The chemical problem at this site on DnaA, the chromosomal replication initiator of Alphaproteobacteria, is its mixed surface. Nonpolar and aromatic side chains sit among acids, bases and small polar groups, so a binder has to cover the greasy parts while finding partners for the polar groups it takes away from water.

Target sequence: MERAARQKDELNVRLAAGITGFSLGIPSEAILNGEQREHRIARARQVAMYLSHVVLGMSLARIAAATGRDRSTVAYGCHKIEDFRDDPRMDDWLDDLEIRLRSAAGLDAGMRPPSPPPAEHLPLT

Starting minibinder, 75 residues: RRRTREERRRRELEDEEGSLAEQIEYFGEIAEHIEEAQRRLARGEDEDEDEVIDKLNYYIELYKENFKIVLRRLQ

Computed backbone of the complex, before any changes:
């Protein structure tokens, strides 16, 4: 796959990690690059991968490439997050993250009221 | 709602087949995770033994599913 496509996938996953990390108080850098032994960070990473899949439409293989994980690790992470949604509080929380990510990525299908400016609207390159 | 969401996710996971070579590589990845989970259980040092068992069960099922796919592709 071309380098530009890989960079776009990496930016998409970083966006999902940012939405997740803001909610949990975990820097997105730690989510993307942290050690798997830290349960909070490993769980946040699974959420970020899950959101990349279900909101941003990325295949498990593309998420794996973008995160430097193997595909089966991504598959398990998504499965685990889906299991957590059996708890209604987790389901509501994840629904909120999906809405936030869809809005941040410009994927809102229906019209919505004008949003206030994003809290962080500084252009970053 | 939840069942439909889970059913769609399952189908998407199953539909992400690549080339035969990519499928064989994926099969090997799953096997490595099974071996790792078995080693963790054998050591008995994990605080989250239930999580390791859950992971082992998931990868065993994933392995079985991918084995069938590889066999089909080799015919």
């Amino acid at each position: 796959m071309e380098r530009a496509a890989r960079q776009k996938d990496e930016l998409n996953v970083r966006l999902a990690a940012g939405i997740t990390g803001f909610s949990l108080g975990i820097p997105s850098e730690a989510i993307l690059n942290g050690e798997q032994r830290e349960h909070r960070i490993a769980r946040a990473r699974q959420v970020a991968m899950y959101l990349s899949h279900v909101v941003l439409g990325m295949s498990l293989a593309r998420i794996a490439a973008a995160t430097g994980r193997d595909r089966s690790t991504v598959a398990y992470g998504c499965h685990k997050i889906e299991d957590f949604r059996d708890d209604p509080r987790m389901d509501d929380w994840l629904d909120d993250l999906e809405i936030r990510l869809r809005s941040a990525a410009g994927l809102d299908a229906g019209m919505r009221p004008p949003s206030p400016p994003p809290a962080e609207h500084l252009p970053l390159t | 709602r939840r069942r439909t969401r889970e059913e769609r996710r399952r189908r998407e996971l199953e539909d992400e087949e690549g080339s035969l070579a990519e499928q064989i590589e994926y099969f090997g990845e799953i096997a490595e995770h099974i071996e790792e989970a078995q080693r963790r259980l054998a050591r008995g040092e994990d605080e989250d033994e239930d999580e390791v068992i859950d992971k082992l069960n998931y990868y065993i099922e994933l392995y079985k599913e991918n084995f069938k796919i590889v066999l089909r592709r080799l015919q």

All structures and binding outcomes here are computed predictions, and none comes from an experiment.

## Mutant 1: position 12

The swap is E to I at position 12 in helix 1, where the glutamate only grazes target H53. What happens to predicted binding is that it goes up sharply.

I12 packs against target H53, A75 and C78, and binder R5 gains a salt bridge and a backbone hydrogen bond with target E82. A branched hydrocarbon probably suits this largely nonpolar patch better than a carboxylate, which is costly to bury. This becomes the working design.

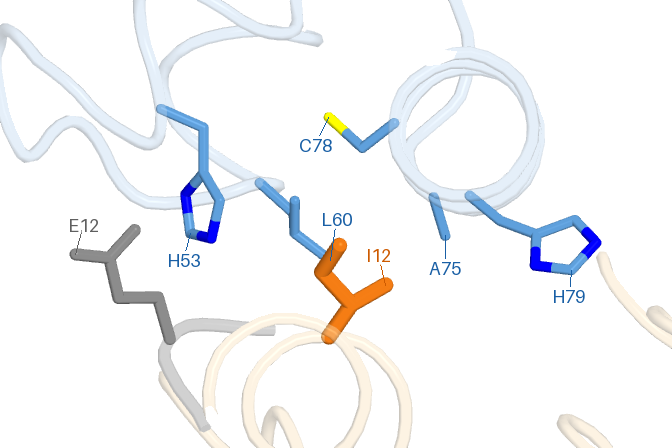
E to I at position 12 near target H53, A75 and C78, with the old binder laid onto the new pose, the old side chain gray, the new one orange and target residues blue. Dashes in these pictures mark polar contacts in a single prediction; the text counts only contacts that most of the models share.

## Mutant 2: positions 26 and 65

This pairs Y to F at position 26 in helix 2 with E to M at position 65 in helix 3. Y26 rests against target R71 and S72, while E65 has no steady contact. What the pair does to modelled binding is weaken it greatly.

F26 keeps the same packing, and M65 stays off the target. The contacts don't explain the loss or show which swap causes it.

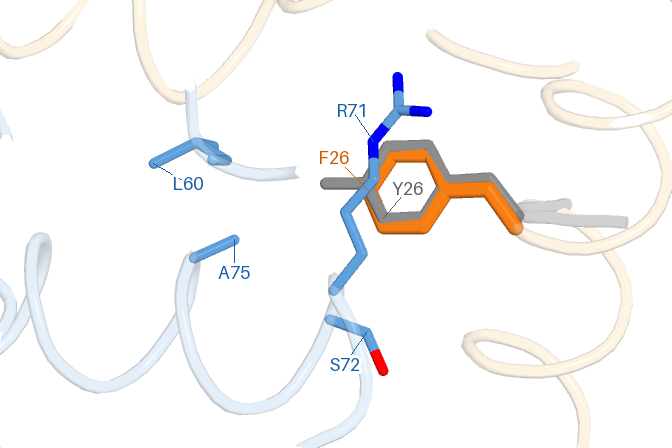
Y to F at position 26, beside target R71 and S72.

## Mutant 3: position 62

Consider L to A at position 62, a helix 3 residue that brushes target S72 and A75. Relative to the working design, predicted affinity is much lower.

A62 makes no steady target contact, and binder R5 loses its hold on target E82. The leucine may support the helix packing behind the interface, which would make it more important than its light contact suggests.

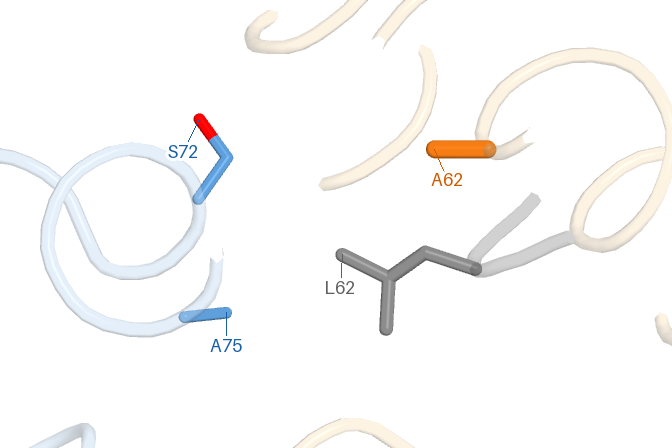
L to A at position 62, with target S72 and A75.

## Mutant 4: positions 23 and 58

The swaps are Q to G at position 23 in helix 2 and Y to N at position 58 in helix 3. Q23 hydrogen-bonds to target R71, and Y58 lies against target Y76 and H79. With both changes, affinity is expected to decrease steeply.

No reliable bound arrangement emerges, so there are no new contacts to read. Glycine may destabilize the helix, and asparagine gives up an aromatic surface. Either could contribute.

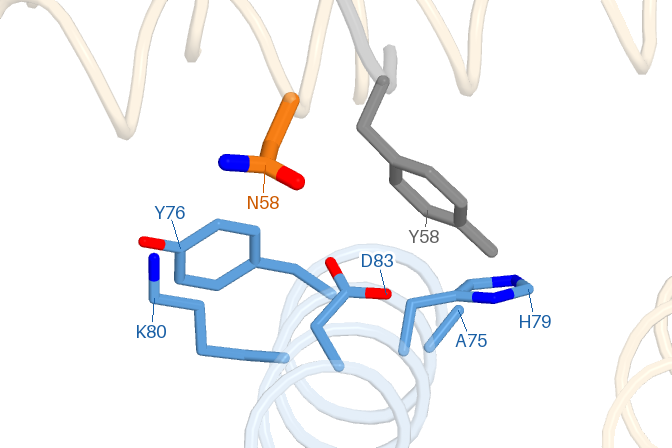
Y to N at position 58, with target A75, Y76 and H79.

## Mutant 5: position 55

Here it is K to M at position 55 in helix 3, where the lysine leans on target Y76. Judged against the working design, this mutant's predicted hold is far looser.

M55 still meets target Y76. That points to the lost positive charge, which may help balance the nearby binder acids E51 and D54.

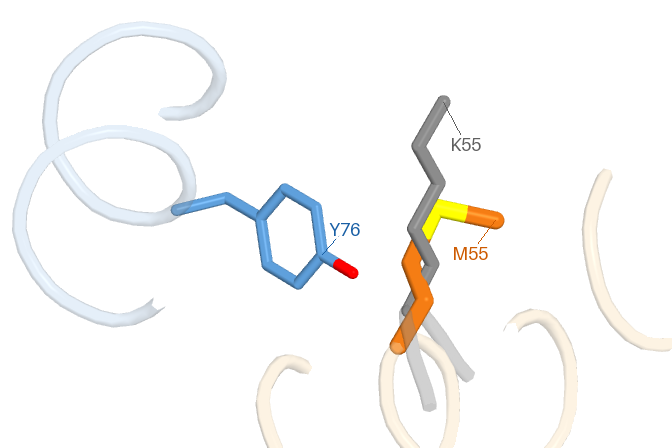
K to M at position 55, beside target Y76.

## Mutant 6: position 51

E51 in binder helix 3 lightly touches target R43 and Y76. If the binder takes on E to I at position 51, its engagement is predicted to be impaired.

I51 only skims target Y76, and binder I12 loses contact with target H53. The swap seems to put a greasy group at a polar edge with little packing in return.

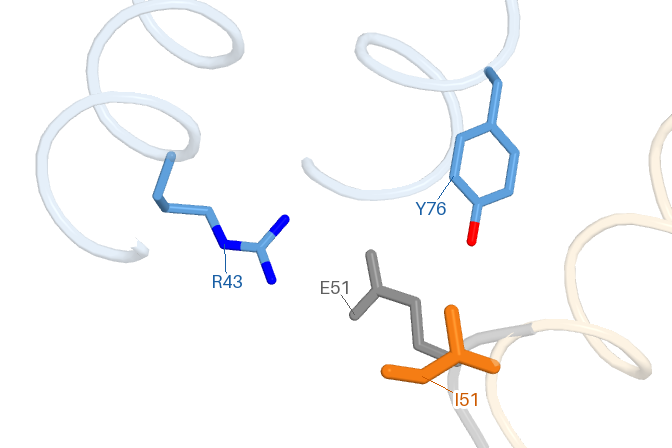
E to I at position 51, with target R43 and Y76.

## Mutant 7: positions 29 and 55

This combines E to K at position 29 in helix 2 with K to R at position 55. E29 sits against the like-charged target D70 and hydrogen-bonds to the backbone of target R71 and S72, while K55 contacts target Y76. What happens to computed binding is that it stays about where it was.

K29 still touches target D70 but loses the backbone bonds. R55 keeps the Y76 contact, and binder E51 gains bonds to target Y76 and K80. Relief of repulsion may offset the lost bonds, and arginine plausibly stands in for lysine. Neither swap is kept.

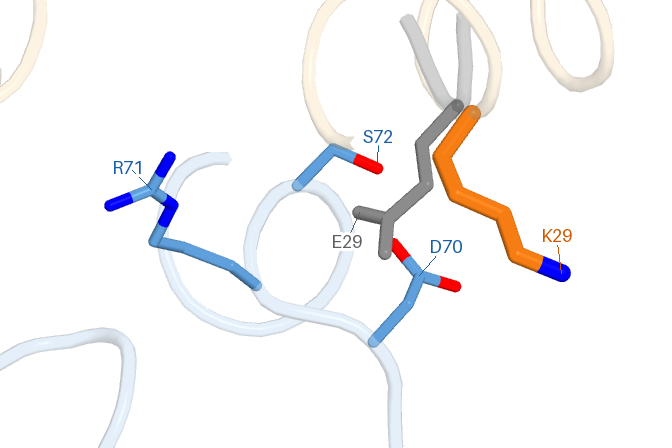
E to K at position 29, with target D70, R71 and S72.

## Mutant 8: positions 26 and 30

Both swaps are in helix 2: Y to F at position 26 and I to S at position 30. Y26 covers target R71 and S72, and I30 just reaches S72. What they do to predicted binding is weaken it severely.

F26 packs as before, S30 has no steady contact, and binder R5 loses its bonds to target E82. Serine may undermine the helix packing. Both F26 mutants fare badly, so the tyrosine hydroxyl could matter too, but neither isolates it.

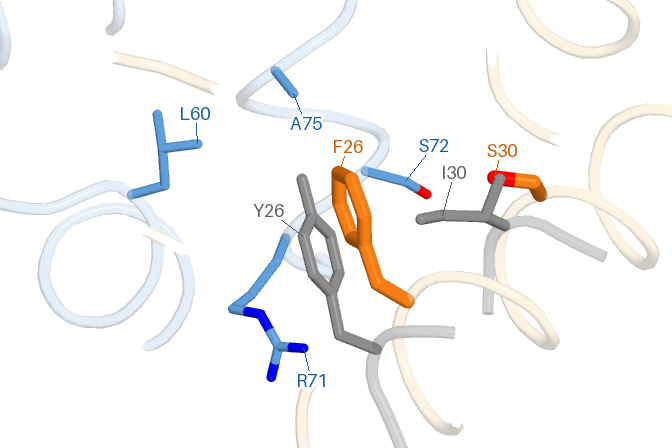
Y to F at position 26 and I to S at position 30, near target R71 and S72.

## Mutant 9: position 55

Consider K to V at position 55, again replacing the lysine that lies on target Y76. Relative to the working design, modelled affinity is greatly lowered.

V55 retains that contact, as methionine does. Valine is a poor helix former, but the shared feature of the two losses is removal of the charge, making that the likelier cause.

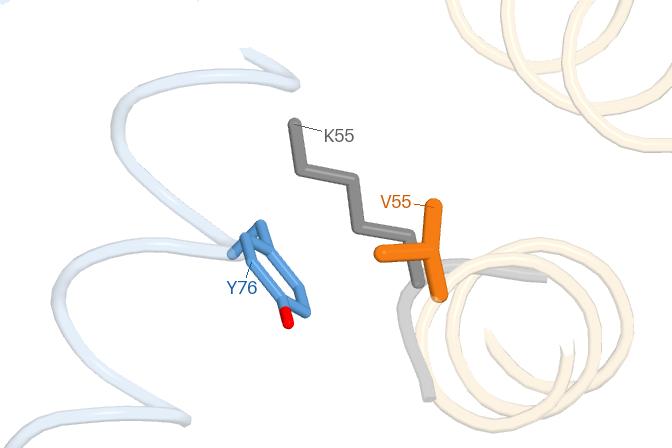
K to V at position 55, beside target Y76.

## Mutant 10: position 15

Binder loop residue D15 touches target L60 and holds target R71 through a salt bridge and a backbone hydrogen bond. In the event of D to E at position 15, affinity is expected to decrease.

E15 keeps those contacts, adds packing with target S59 and bonds to the backbone of target L60 and A61. Meanwhile, binder I12 slips off target H53. The longer side chain may shift its neighbors in this setting, though the contacts offer no clear explanation.

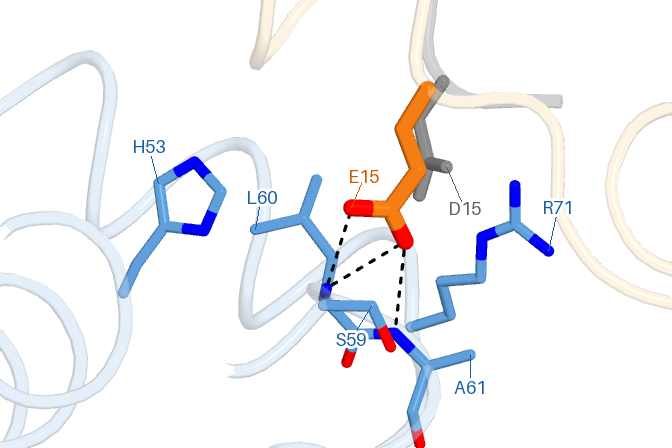
D to E at position 15, among target S59, L60, A61 and R71.

## Mutant 11: positions 9 and 29

The swaps are R to M at position 9 in helix 1 and E to R at position 29. R9 lies against target E82 and forms a salt bridge with target D83, while E29 bonds to the backbone of target R71 and S72. Judged against the working design, the computed hold is looser.

M9 contacts target H79 and E82 without the salt bridge, and R29 touches only target D70. Since a positive residue at 29 is tolerated in mutant 7, suspicion falls on losing R9, though that swap is not tested alone.

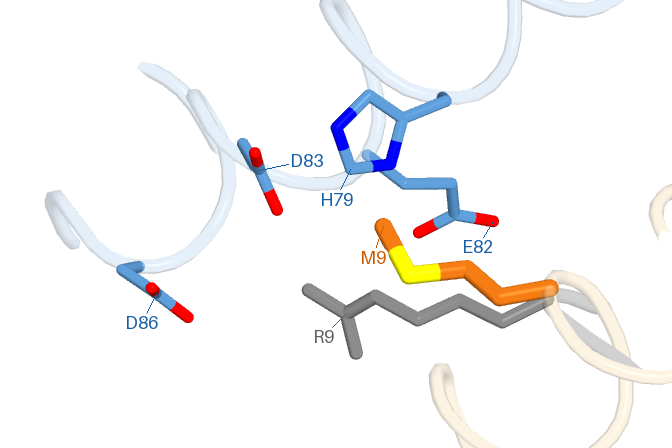
R to M at position 9, with target H79, E82 and D83.

## Mutant 12: positions 5 and 12

Helix 1 receives R to L at position 5 and I to V at position 12. R5 forms salt bridges with target E82 and D86, and I12 sits on target H53, A75 and C78. If the binder takes on both, its predicted engagement is badly impaired.

L5 scarcely reaches target D86, and V12 moves over to target Y50, C78 and E82. Lost charge pairing and a smaller nonpolar anchor could both be responsible.

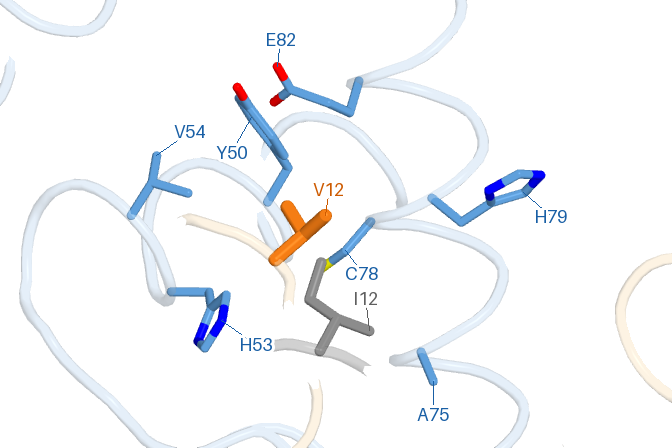
I to V at position 12, with target Y50, H53, A75, C78 and E82.

## Mutant 13: positions 17 and 58

This pairs E to D at position 17 in the loop with Y to F at position 58. E17 hydrogen-bonds to target S59 and, through its backbone, to target R71. Y58 rests on target Y76 and H79. What happens to predicted binding is that it goes up.

D17 keeps both bonds and adds packing with target S59, while F58 extends its contacts to target A75. The shorter acid may seat the loop more snugly, and a ring without a hydroxyl may suit the alanine's methyl group. The credit can't be divided, and both swaps enter the working design.

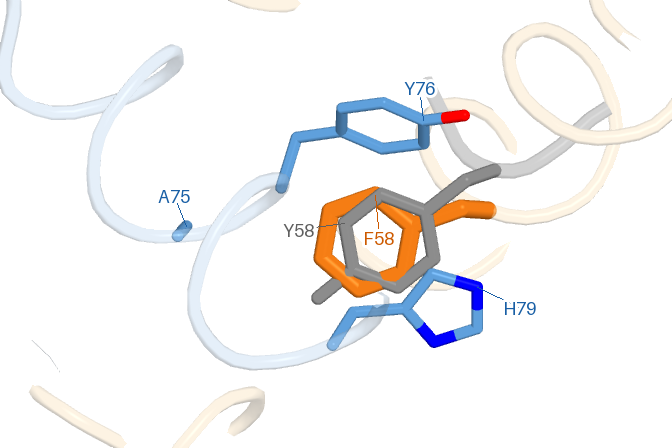
Y to F at position 58, beside target A75, Y76 and H79.

## Mutant 14: positions 12 and 54

The swaps are I to W at position 12 and D to T at position 54 in helix 3. I12 now contacts target A75 and C78, while D54 hydrogen-bonds to target Y76 and pairs with target K80. What this does to modelled binding is weaken it markedly.

W12 spreads across target Y50, H53, C78, H79 and E82, but binder D15 loses its contact with target S59 and its bond to the L60 backbone. T54 makes neither of the aspartate's bonds. The bulky indole may displace the loop, the lost salt bridge may be costly, or both.

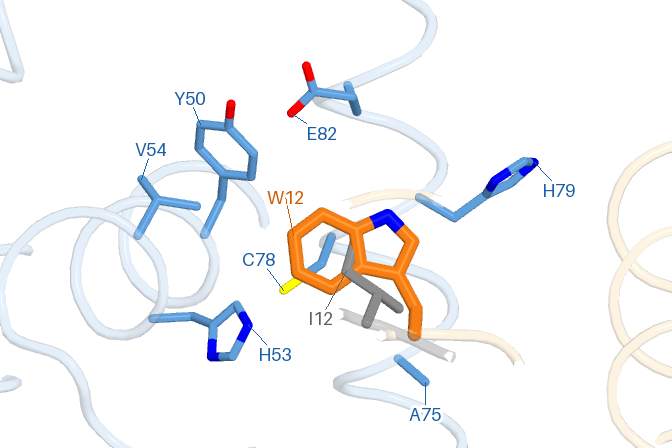
I to W at position 12, among target Y50, H53, C78, H79 and E82.

## Mutant 15: positions 15 and 27

Consider D to E at position 15 with F to L at position 27 in helix 2. D15 engages target S59, L60 and R71, and F27 has no lasting target contact. Relative to the working design, predicted affinity is raised.

E15 gives up the salt bridge to target R71 and gains a hydrogen bond to target H53, keeping its other contacts. L27 stays off the target. Because the same swap at 15 loses in mutant 10, context probably matters: L27 may adjust the binder's internal packing, or D17 and F58 may change how the glutamate fits. Both swaps are carried forward.

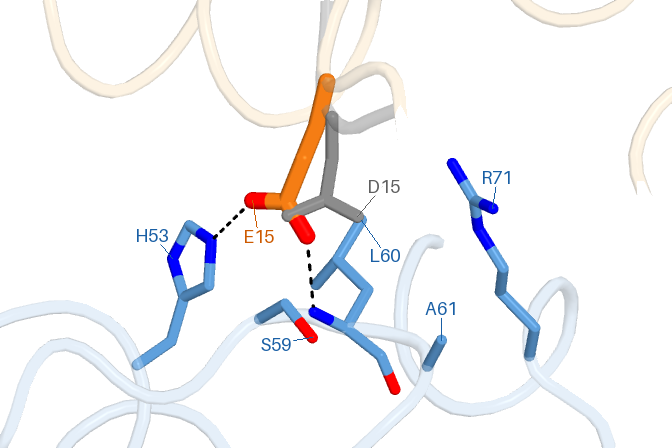
D to E at position 15, with target H53, S59, L60 and R71.

## Mutant 16: positions 15 and 17

The loop receives E to W at position 15 and D to Y at position 17. Between them, the two acidic residues hydrogen-bond to target H53, S59, L60 and R71. With these swaps, affinity is expected to decrease sharply.

W15 finds no steady contact, Y17 lies against target A61 and R71 without the old bonds, and binder Q23 lets go of R71. Large aromatics appear unable to replace this polar network.

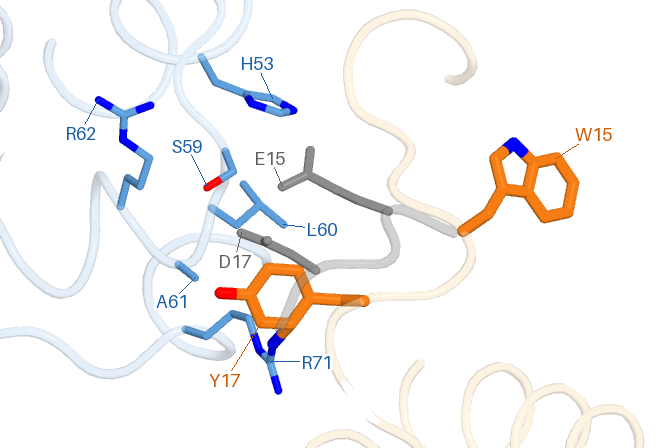
E to W at position 15 and D to Y at position 17, near target S59, L60, A61 and R71.

## What the predictions favor

The best-ranked design is mutant 15, predicted to bind far better than the start. It carries I12, E15, D17, L27 and F58.

Final sequence: RRRTREERRRRILEEEDGSLAEQIEYLGEIAEHIEEAQRRLARGEDEDEDEVIDKLNFYIELYKENFKIVLRRLQ

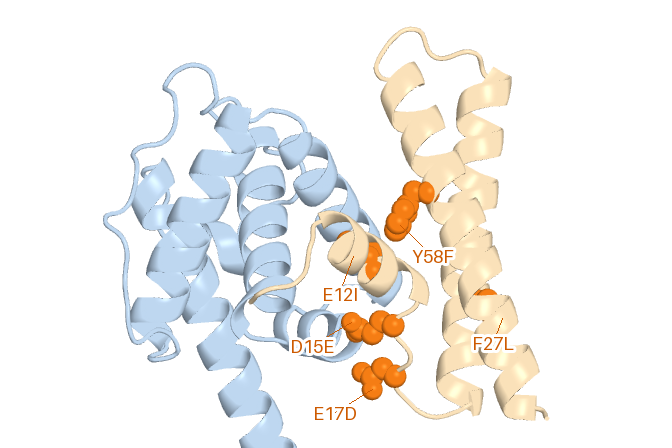
The whole final complex, with the target pale blue, the binder pale orange and side chains that differ from the start as orange spheres.

The predictions favor a medium-sized hydrophobic residue at binder position 12, against target A75 and C78. Isoleucine there is the only gain traced to a single swap. Aromatics supply further packing, with binder F58 and Y59 around target Y76, and binder Y26 over target R71 and S72.

Around that center, the favored contacts are polar. Binder R5, R8 and R9 face the acidic patch of target E82, D83 and D86, and binder D54 pairs with target K80. The loop acids at binder positions 15 and 17 hydrogen-bond to target H53, S59, L60 and R71, and position 55 appears to need a positive charge.

The predictions argue against methionine or valine at binder position 55, isoleucine at 51, and trimming L62 to alanine. Paired swaps also caution against large aromatics in the loop, resizing I12, removing the ring at 58 or the hydroxyl at 26, and replacing R5 or R9 with a nonpolar residue.